# Antibody mutations against a bacterial polymerase nucleotidyl transferase domain-containing protein

Target sequence: MADDAVIKRLKAMNHQLNKDFGVSKIGIFGSYARGNYDKDSDLDVLIEFDRPVNLFEFSRLKTFLTNQLGIQVDLVTPGALKPLIKDKILKSVSYI

Starting antibody Fv, with VH and VL each numbered sequentially: VH: QVQLQESGPGLVKPSQTLSLTCTVSAYSDTGFTFWNWIRQHPGKGLEWIGYITYSGSTTYNPSLKSRVTISRDTSKNQFSLKLSSVTAADTAVYYCARSDVLGILESWGQGTTLTVSS VL: DIQMTQSPSSLSASVGDRVTITCRASQNINNLLAWYQQKPGKVPKPLIYSDGSLQSGVPSRFSGSGSGTDFTLTISSLQPEDVATYFCHQTYTTPTTFGAGTKLELK

A model of the two together, with the target as the first chain:
Amino acid sequence: MADDAVIKRLKAMNHQLNKDFGVSKIGIFGSYARGNYDKDSDLDVLIEFDRPVNLFEFSRLKTFLTNQLGIQVDLVTPGALKPLIKDKILKSVSYI
Amino acid sequence: QVQLQESGPGLVKPSQTLSLTCTVSAYSDTGFTFWNWIRQHPGKGLEWIGYITYSGSTTYNPSLKSRVTISRDTSKNQFSLKLSSVTAADTAVYYCARSDVLGILESWGQGTTLTVSS
Amino acid sequence: DIQMTQSPSSLSASVGDRVTITCRASQNINNLLAWYQQKPGKVPKPLIYSDGSLQSGVPSRFSGSGSGTDFTLTISSLQPEDVATYFCHQTYTTPTTFGAGTKLELK
Repeated sequence: MADDAVIKRLKAMNHQLNKDFGVSKIGIFGSYARGNYDKDSDLDVLIEFDRPVNLFEFSRLKTFLTNQLGIQVDLVTPGALKPLIKDKILKSVSYI
Repeated sequence: QVQLQESGPGLVKPSQTLSLTCTVSAYSDTGFTFWNWIRQHPGKGLEWIGYITYSGSTTYNPSLKSRVTISRDTSKNQFSLKLSSVTAADTAVYYCARSDVLGILESWGQGTTLTVSS
Repeated sequence: DIQMTQSPSSLSASVGDRVTITCRASQNINNLLAWYQQKPGKVPKPLIYSDGSLQSGVPSRFSGSGSGTDFTLTISSLQPEDVATYFCHQTYTTPTTFGAGTKLELK
């Protein structure tokens, strides 16, 4: 399972993420979600929006999360996932 | 266990720049880690100055932002504080500290006293 | 900025007394609060987290509770070694901020 401290931090930011960035769903997947990450792994974050978001706003969110979590964040939307890996990722996501 | 040690001058004249260095030992840099500067004024509480992250990103207390710079030298396992244009109000004990993603200040240096005096 | 109002500013109590220290945040901090103990001449160290979990080596007489804006540190039976200044610290948003401290003394 994902690191409990990271999940707790993200939950505390839920309102801000929606208000300032339009985030409607956020989850962690990959090695961090399974609790078996290696020391140089980025944090894989799956994100959905409840309003249109341009590339500047997307980049600003990535930077914000990287700063808040103290680790490089790899930010992904469901629409950017290839069909074969999408189902596997969605089954392993730890939603906030 | 990670260990932190502050170093720098004990006395600085008004209007000069304070420069402090924190040396970190027994640690490997893996992310989820924040390298903080905190100060404690005489007879008063604690004030967070700012931190620098694994990636080199900095965040500063807005009350000090125009005068503060925090930087890292990863080759020496060090991070540094520069505070410009000091006044008597900057007299304090300065601590470096490591925090986690929840902001818990798990490890503190022993502190170094800075006095701003003519 | 989130203001942390800590009370009382000082407190005298006898060995065995139940001691309660409070901290109020100027807005909801989503339980991102920790308590620190600073003994005379020493550096602060973390004592207890808002979820009630204790730092390693902290006696079970210490407990933390609260949510939203109101948080409490309790010492169920005061011991002489608990003489210290206690600080709360919110880490929900930057700048992270501390309470002004509570100096705890023995009667």

All structures and outcomes here are computed predictions, and none has been tested experimentally.

## VH Y54F and VL D51R

VH Y54, in CDR-H2, grazes target D40 and G70, while VL D51, in CDR-L2, forms a salt bridge with target K8. What's the binding verdict on VH Y54F with VL D51R?

Indifferent: no real change is predicted, so the starting design stays. VH F54 rests against target K39, and VL R51 finds no steady partner. Either the salt bridge is worth little or the new packing offsets its loss.

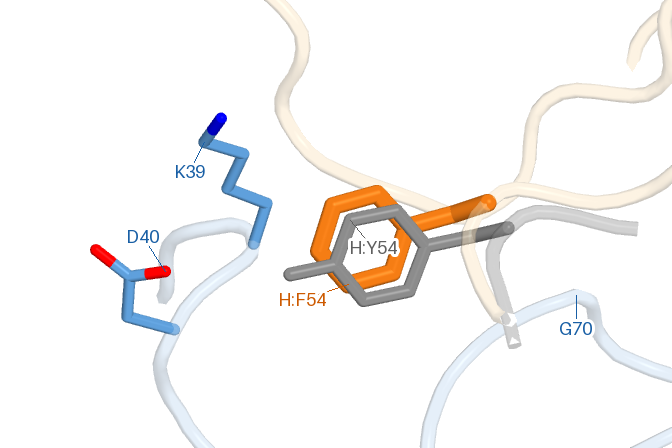
VH Y54F near target K39, D40 and G70, with the old side chain gray, the new one orange and target residues blue. Here and below, any dashes link polar atoms that lie close in one sampled model; the text follows the consensus of the predictions, so the two can differ.

## VH F34Y

VH F34, in CDR-H1, packs against target L69 and G70. After VH F34Y, does the antibody bind more or less avidly?

Far less avidly, the prediction suggests, and the candidate is dropped. No reliable binding pose emerges. Tyrosine adds only a hydroxyl, so this spot probably lacks room or a partner for that polar group.

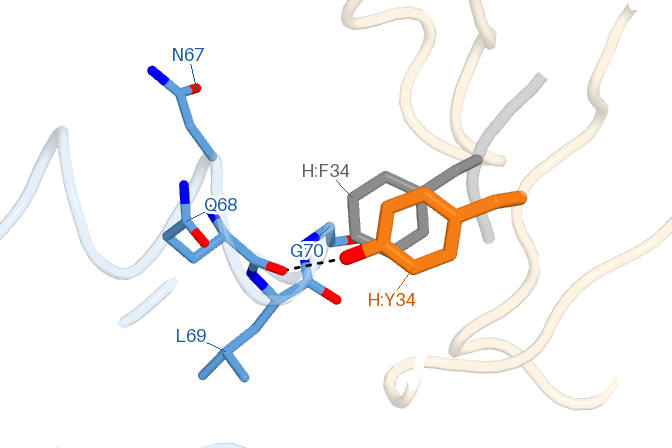
VH F34Y with target N67, Q68, L69 and G70.

## VH L102E and VL T91W

VH L102, in CDR-H3, lies against A5, K8 and R9 on a target helix. The backbone of VL T91, in CDR-L3, hydrogen-bonds to target R9. Does the VH L102E, VL T91W candidate hold on more tightly?

Seemingly not; its predicted grip loosens greatly, and both mutations are discarded. The complex cannot be placed with confidence. Despite the positive charges nearby, glutamate may be a poor substitute for leucine's nonpolar packing, or tryptophan may crowd the helix.

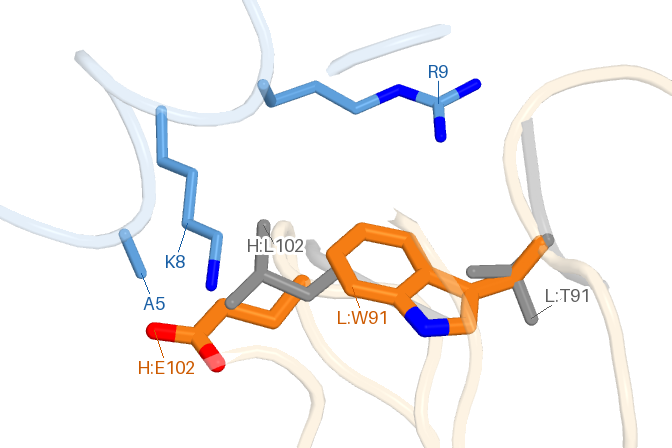
VH L102E and VL T91W overlaid on the earlier design's pose, with target A5, K8 and R9.

## VH G31Q and VL N30K

VH G31, in CDR-H1, brushes target G70 and I71. VL N30, in CDR-L1, packs on target A12 and hydrogen-bonds to its backbone. Are VH G31Q and VL N30K worth making?

Probably not; binding is predicted to fall, and neither is kept. Yet VH Q31 packs on target K39 and I71 and hydrogen-bonds to target Y32 and the backbone of D38, K39 and S41. VL K30 retains the A12 contacts, though VL L32 slips off target R9. The contacts do not readily explain the decline.

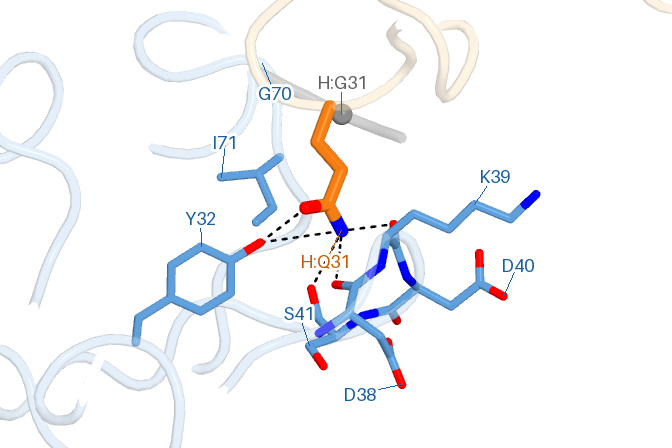
VH G31Q with target Y32, D38, K39, S41 and I71.

## VH T33I

VH T33, in CDR-H1, only skims target G70. Would VH T33I tighten or loosen the grip?

Neither, by the prediction, so threonine stays. Isoleucine is just as marginal a contact, and its extra nonpolar surface apparently has nothing to cover.

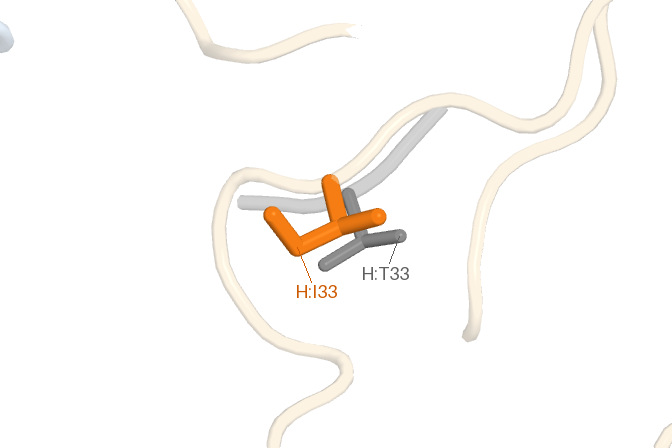
VH T33I, with no target residue close enough to be drawn.

## VH T30Y and VH L102W

VH T30, in CDR-H1, has a glancing contact with target K39, and VH L102 packs on target A5, K8 and R9. What's the verdict on VH T30Y with VH L102W?

Unfavorable: much weaker binding is predicted, and the pair is set aside. There is no dependable pose. Tryptophan may be too bulky against the helix, although the tyrosine could also be responsible.

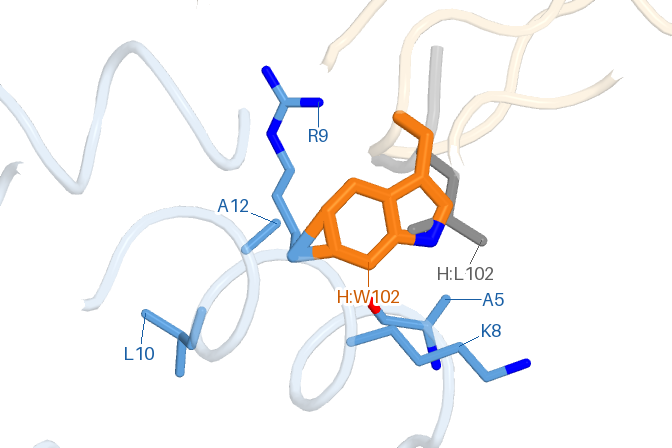
VH L102W with target A5, K8, R9 and A12.

## VH G31P and VH S57G

VH G31 brushes target G70 and I71, and VH S57, in CDR-H2, grazes target N67. After VH G31P and VH S57G, is binding more or less avid?

More avid, according to the prediction, making this the best design so far. VH P31 packs on target K39 and I71. VH G57 remains peripheral, but VH Y51 gains a hydrogen bond to the backbone of target N67. Proline may stiffen its loop while glycine lets CDR-H2 settle; their contributions cannot be separated.

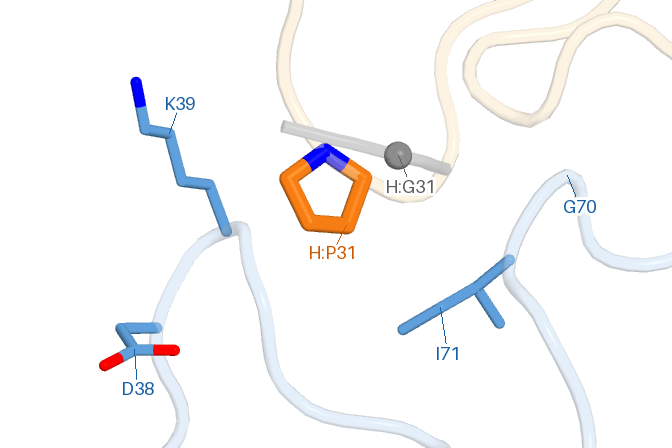
VH G31P with target D38, K39, G70 and I71.

## VH S55T and VL Y92N

VH S55, in CDR-H2, lightly touches target T66, I71 and Q72. The backbone of VL Y92, in CDR-L3, hydrogen-bonds to target R9. Does the VH S55T, VL Y92N candidate hold on more tightly?

Seemingly yes; predicted binding improves, and both mutations are carried forward. VH T55 now packs on all three residues, plausibly through its added methyl group. VL N92 keeps the backbone bond, which needs no particular side chain, while VL T91 loses its own. Either mutation could account for the gain.

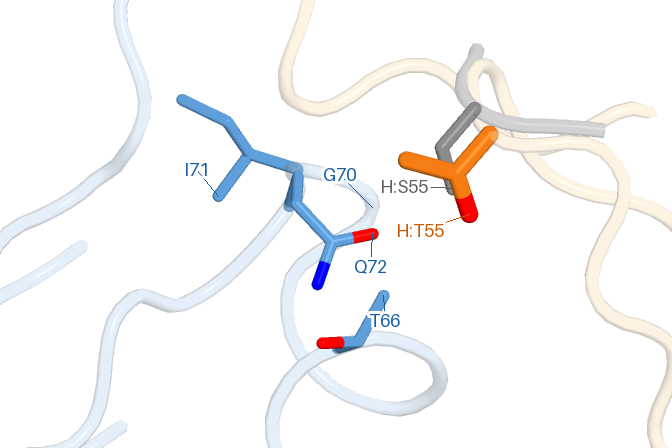
VH S55T with target T66, G70, I71 and Q72.

## VH F32L and VH G57K

VH F32, in CDR-H1, nestles against target V6, Y32 and I71 and shares a backbone-to-backbone hydrogen bond with target G70. VH G57 grazes target N67. Are VH F32L and VH G57K worth making?

Probably not; binding is predicted to fall sharply, so both are rejected. No convincing pose remains. Leucine may underfill the hydrophobic patch that the aromatic ring covers, though lysine could also disturb CDR-H2.

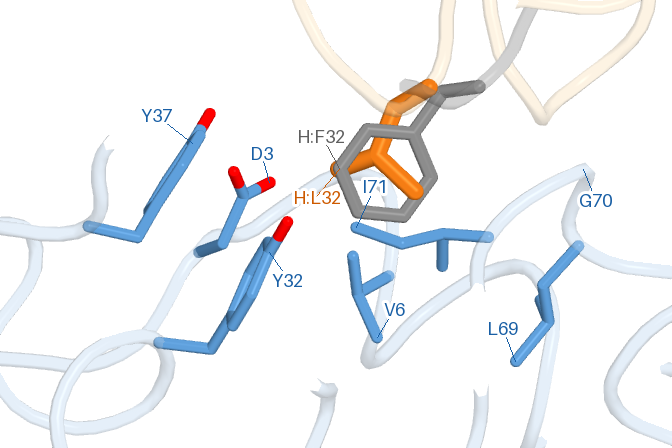
VH F32L with target V6, Y32, Y37, G70 and I71.

## VH F34Q

In the best design so far, VH F34 packs on target Q68, L69 and G70. Would VH F34Q tighten or loosen the grip?

Loosen it considerably, the prediction says, so phenylalanine stays. Glutamine makes only faint contact with target Q68, and VH Y51 loses its bond to target N67. As with tyrosine, added polarity seems ill-suited to this spot.

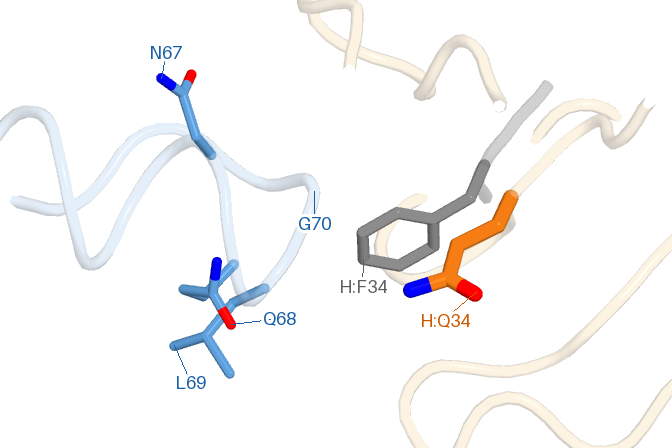
VH F34Q with target N67, Q68, L69 and G70.

## VH T53I

VH T53, in CDR-H2, rests on target N67 and G70. What's the verdict on VH T53I?

Favorable: stronger binding is predicted, and this becomes the best design so far. Isoleucine packs on target T66 and G70, and its neighbors rearrange. VH Y54 packs on target I71 and moves its hydrogen bond from the backbone of target K39 to that of Q72. The VH T58 backbone bonds to target N67, while VH T55 leaves target T66 and I71. A larger nonpolar side chain that keeps threonine's branched shape probably seats the loop better.

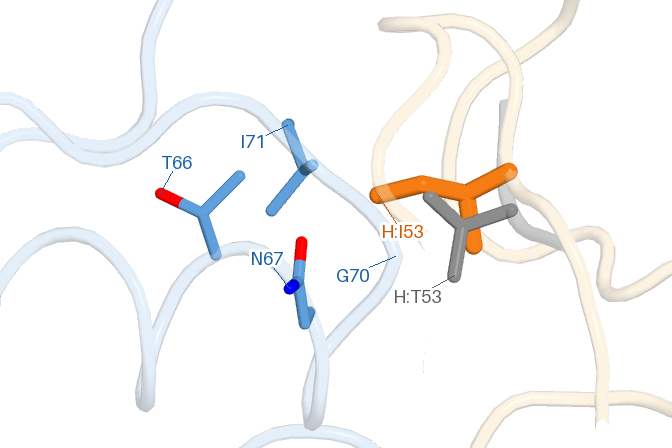
VH T53I with target T66, N67, G70 and I71.

## VH Y54F and VL L32W

VH Y54 now packs on target I71 and bonds to the Q72 backbone, while VL L32, in CDR-L1, lies on target A12. After VH Y54F and VL L32W, is binding more or less avid?

Less avid in the prediction, and neither mutation is kept. VH F54 loses the bond and most of its packing. VL W32 spreads over target K8, R9 and A12, but VL N30 loses A12 and VH L102 loses K8. Tryptophan may displace its neighbors, and the tyrosine hydroxyl may matter more now that CDR-H2 has shifted.

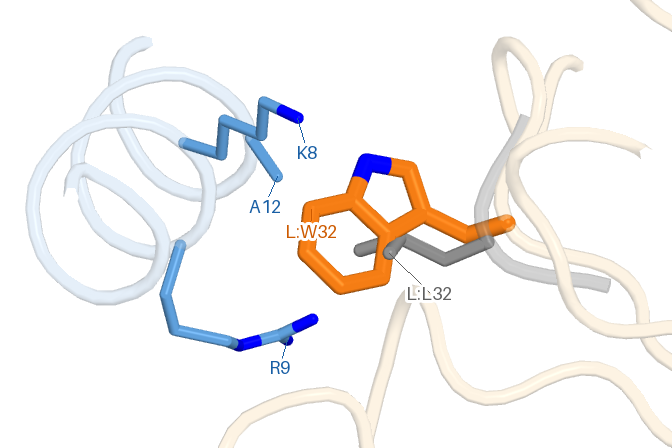
VL L32W with target K8, R9 and A12.

## VH P31L and VH L102I

VH P31 packs on target K39 and I71, and VH L102 on target A5 and K8. Does the VH P31L, VH L102I candidate hold on more tightly?

Seemingly not; its predicted grip stays similar, so it is not adopted. VH L31 keeps proline's contacts and adds target Y37, while VH I102 matches leucine's. Both positions appear to tolerate modest aliphatic swaps.

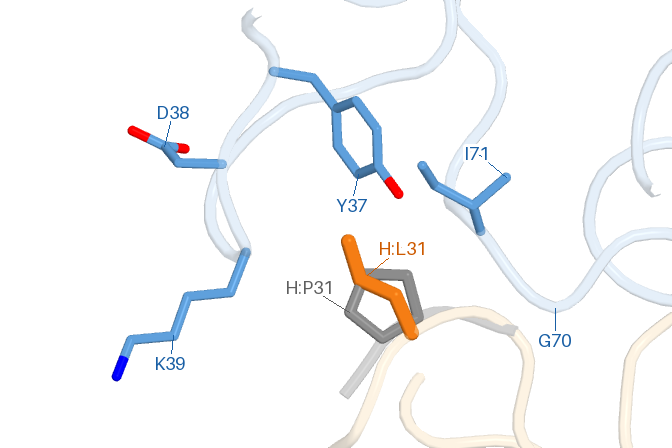
VH P31L with target Y37, K39 and I71.

## VH I53M

VH I53 sits against target T66 and G70. Is VH I53M worth making?

Probably not; a large drop in binding is predicted, and isoleucine stays. Methionine packs on target T66, N67 and G70, and some packing on the target's first helix returns. However, VH Y51 and VH Y54 lose their hydrogen bonds, and VH F34 leaves target Q68. The longer, unbranched chain likely unsettles its neighbors, so hydrophobicity alone seems insufficient.

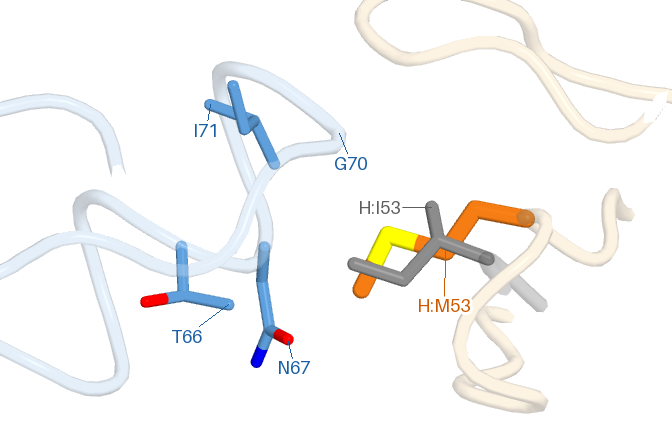
VH I53M with target T66, N67, G70 and I71.

## VH F34W and VL S50T

VH F34 covers target Q68, L69 and G70, while VL S50, in CDR-L2, skims target K8. Would VH F34W with VL S50T tighten or loosen the grip?

Loosen it, by the prediction, and the pair is dropped. VH W34 still packs on target L69 and G70 and bonds to the N67 backbone. But VH V101 loses target L69, and target Q68 trades its hydrogen bond with VL T94 for one with VH Y51. Since VL T50 remains marginal, the larger ring is the likelier cause.

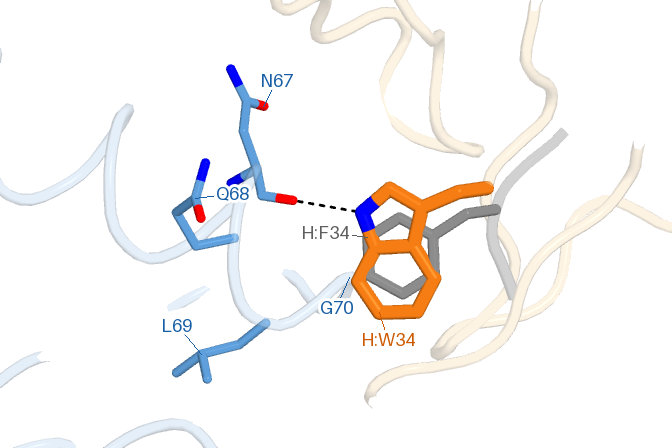
VH F34W with target N67, Q68, L69 and G70.

## VH F34R and VH V101R

VH F34 packs on target Q68, L69 and G70, and VH V101, in CDR-H3, on target A5, R9 and L69. What's the verdict on VH F34R with VH V101R?

Unfavorable: predicted binding is far weaker, and neither is kept. VH R34 bonds to the backbone of target Q68 and L69 but sits near the like-charged target R9. VH R101 keeps target A5 and forms a salt bridge with target D3, while VL N30 and VL N92 lose their hydrogen bonds. Repulsion and lost packing on target L69 probably outweigh the new polar contacts.

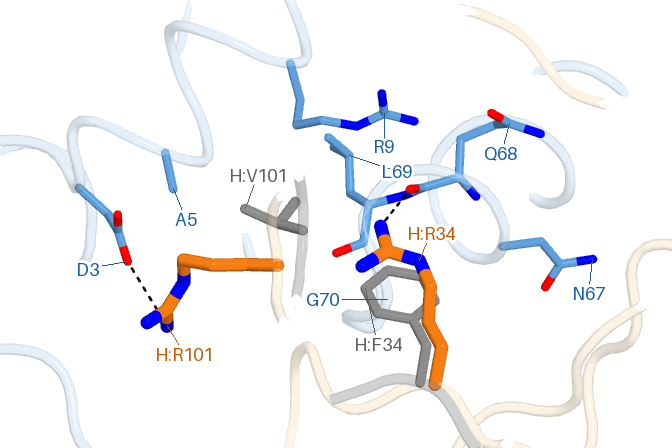
VH F34R and VH V101R with target D3, A5, R9, Q68 and L69.

## VH Y54W and VL D51R

VH Y54 packs on target I71 and bonds to the Q72 backbone. VL D51 by now only grazes target K8. After VH Y54W and VL D51R, is binding more or less avid?

Less avid, the prediction suggests, so both are discarded. VH W54 swaps tyrosine's contacts for a bond to the backbone of target G70, and VL R51 again has no lasting contact. Aspartate has little to lose here, which points tentatively to the tryptophan.

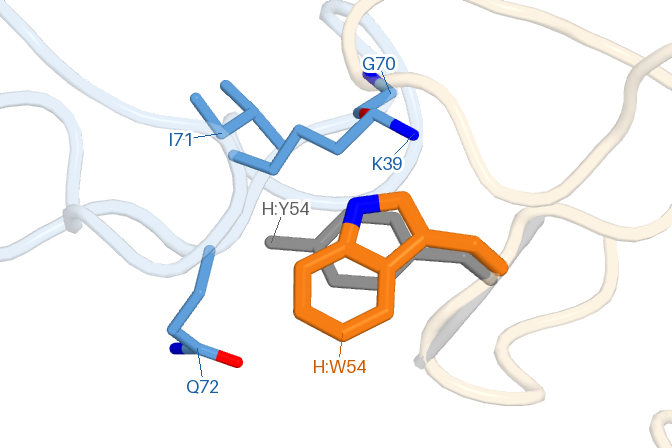
VH Y54W with target K39, G70, I71 and Q72.

## VH Y54G and VL L32T

VH Y54 engages target I71 and Q72, and VL L32 packs on target A12. Does the VH Y54G, VL L32T candidate hold on more tightly?

Seemingly not; its predicted grip loosens, and it is set aside. VH G54 has no steady contact, and VL T32 hardly reaches target A12. New packing by VH T55 on target Q72 and VH L102 on target R9 apparently cannot make up for the two smaller side chains.

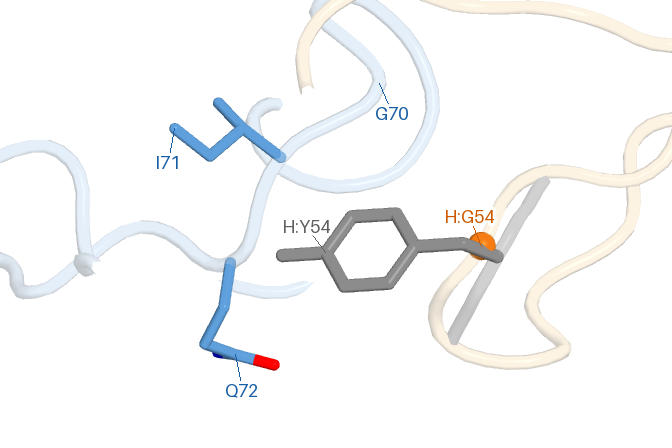
VH Y54G with target G70, I71 and Q72.

## The resulting design

The best design overall carries VH G31P, T53I, S55T and S57G, plus VL Y92N. It is predicted to bind far better than the starting antibody, with a confidently modelled interface.

Final sequence: VH: QVQLQESGPGLVKPSQTLSLTCTVSAYSDTPFTFWNWIRQHPGKGLEWIGYIIYTGGTTYNPSLKSRVTISRDTSKNQFSLKLSSVTAADTAVYYCARSDVLGILESWGQGTTLTVSS VL: DIQMTQSPSSLSASVGDRVTITCRASQNINNLLAWYQQKPGKVPKPLIYSDGSLQSGVPSRFSGSGSGTDFTLTISSLQPEDVATYFCHQTNTTPTTFGAGTKLELK

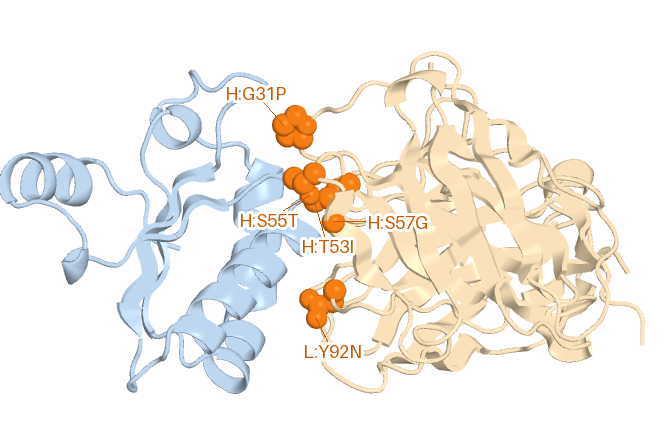
The whole final complex, with the target pale blue, the antibody pale orange and side chains that differ from the start as orange spheres.

## What this target wants from a binder

The predictions favor nonpolar packing around target T66 to Q72, where a helix runs into a loop. Phenylalanine suits VH 34, against target L69 and G70, and VH 32, against target V6, Y32, Y37 and I71. Branched isoleucine suits VH 53, and proline or leucine fits VH 31. Tyrosines at VH 51 and 54 add hydrogen bonds to the target backbone.

On the helix spanning target A5 to A12, the predictions favor medium aliphatic side chains: valine at VH 101, leucine or isoleucine at VH 102 and leucine at VL 32. VL N30, N92 and T94 supply further hydrogen bonds.

They most clearly disfavor tyrosine or glutamine at VH 34 and methionine at VH 53. Charged or bulky replacements at VH 34, 101 and 102 also fare poorly, though only tested in pairs. Extra contacts alone do not promise better predicted binding, particularly when they cost the neighbors theirs.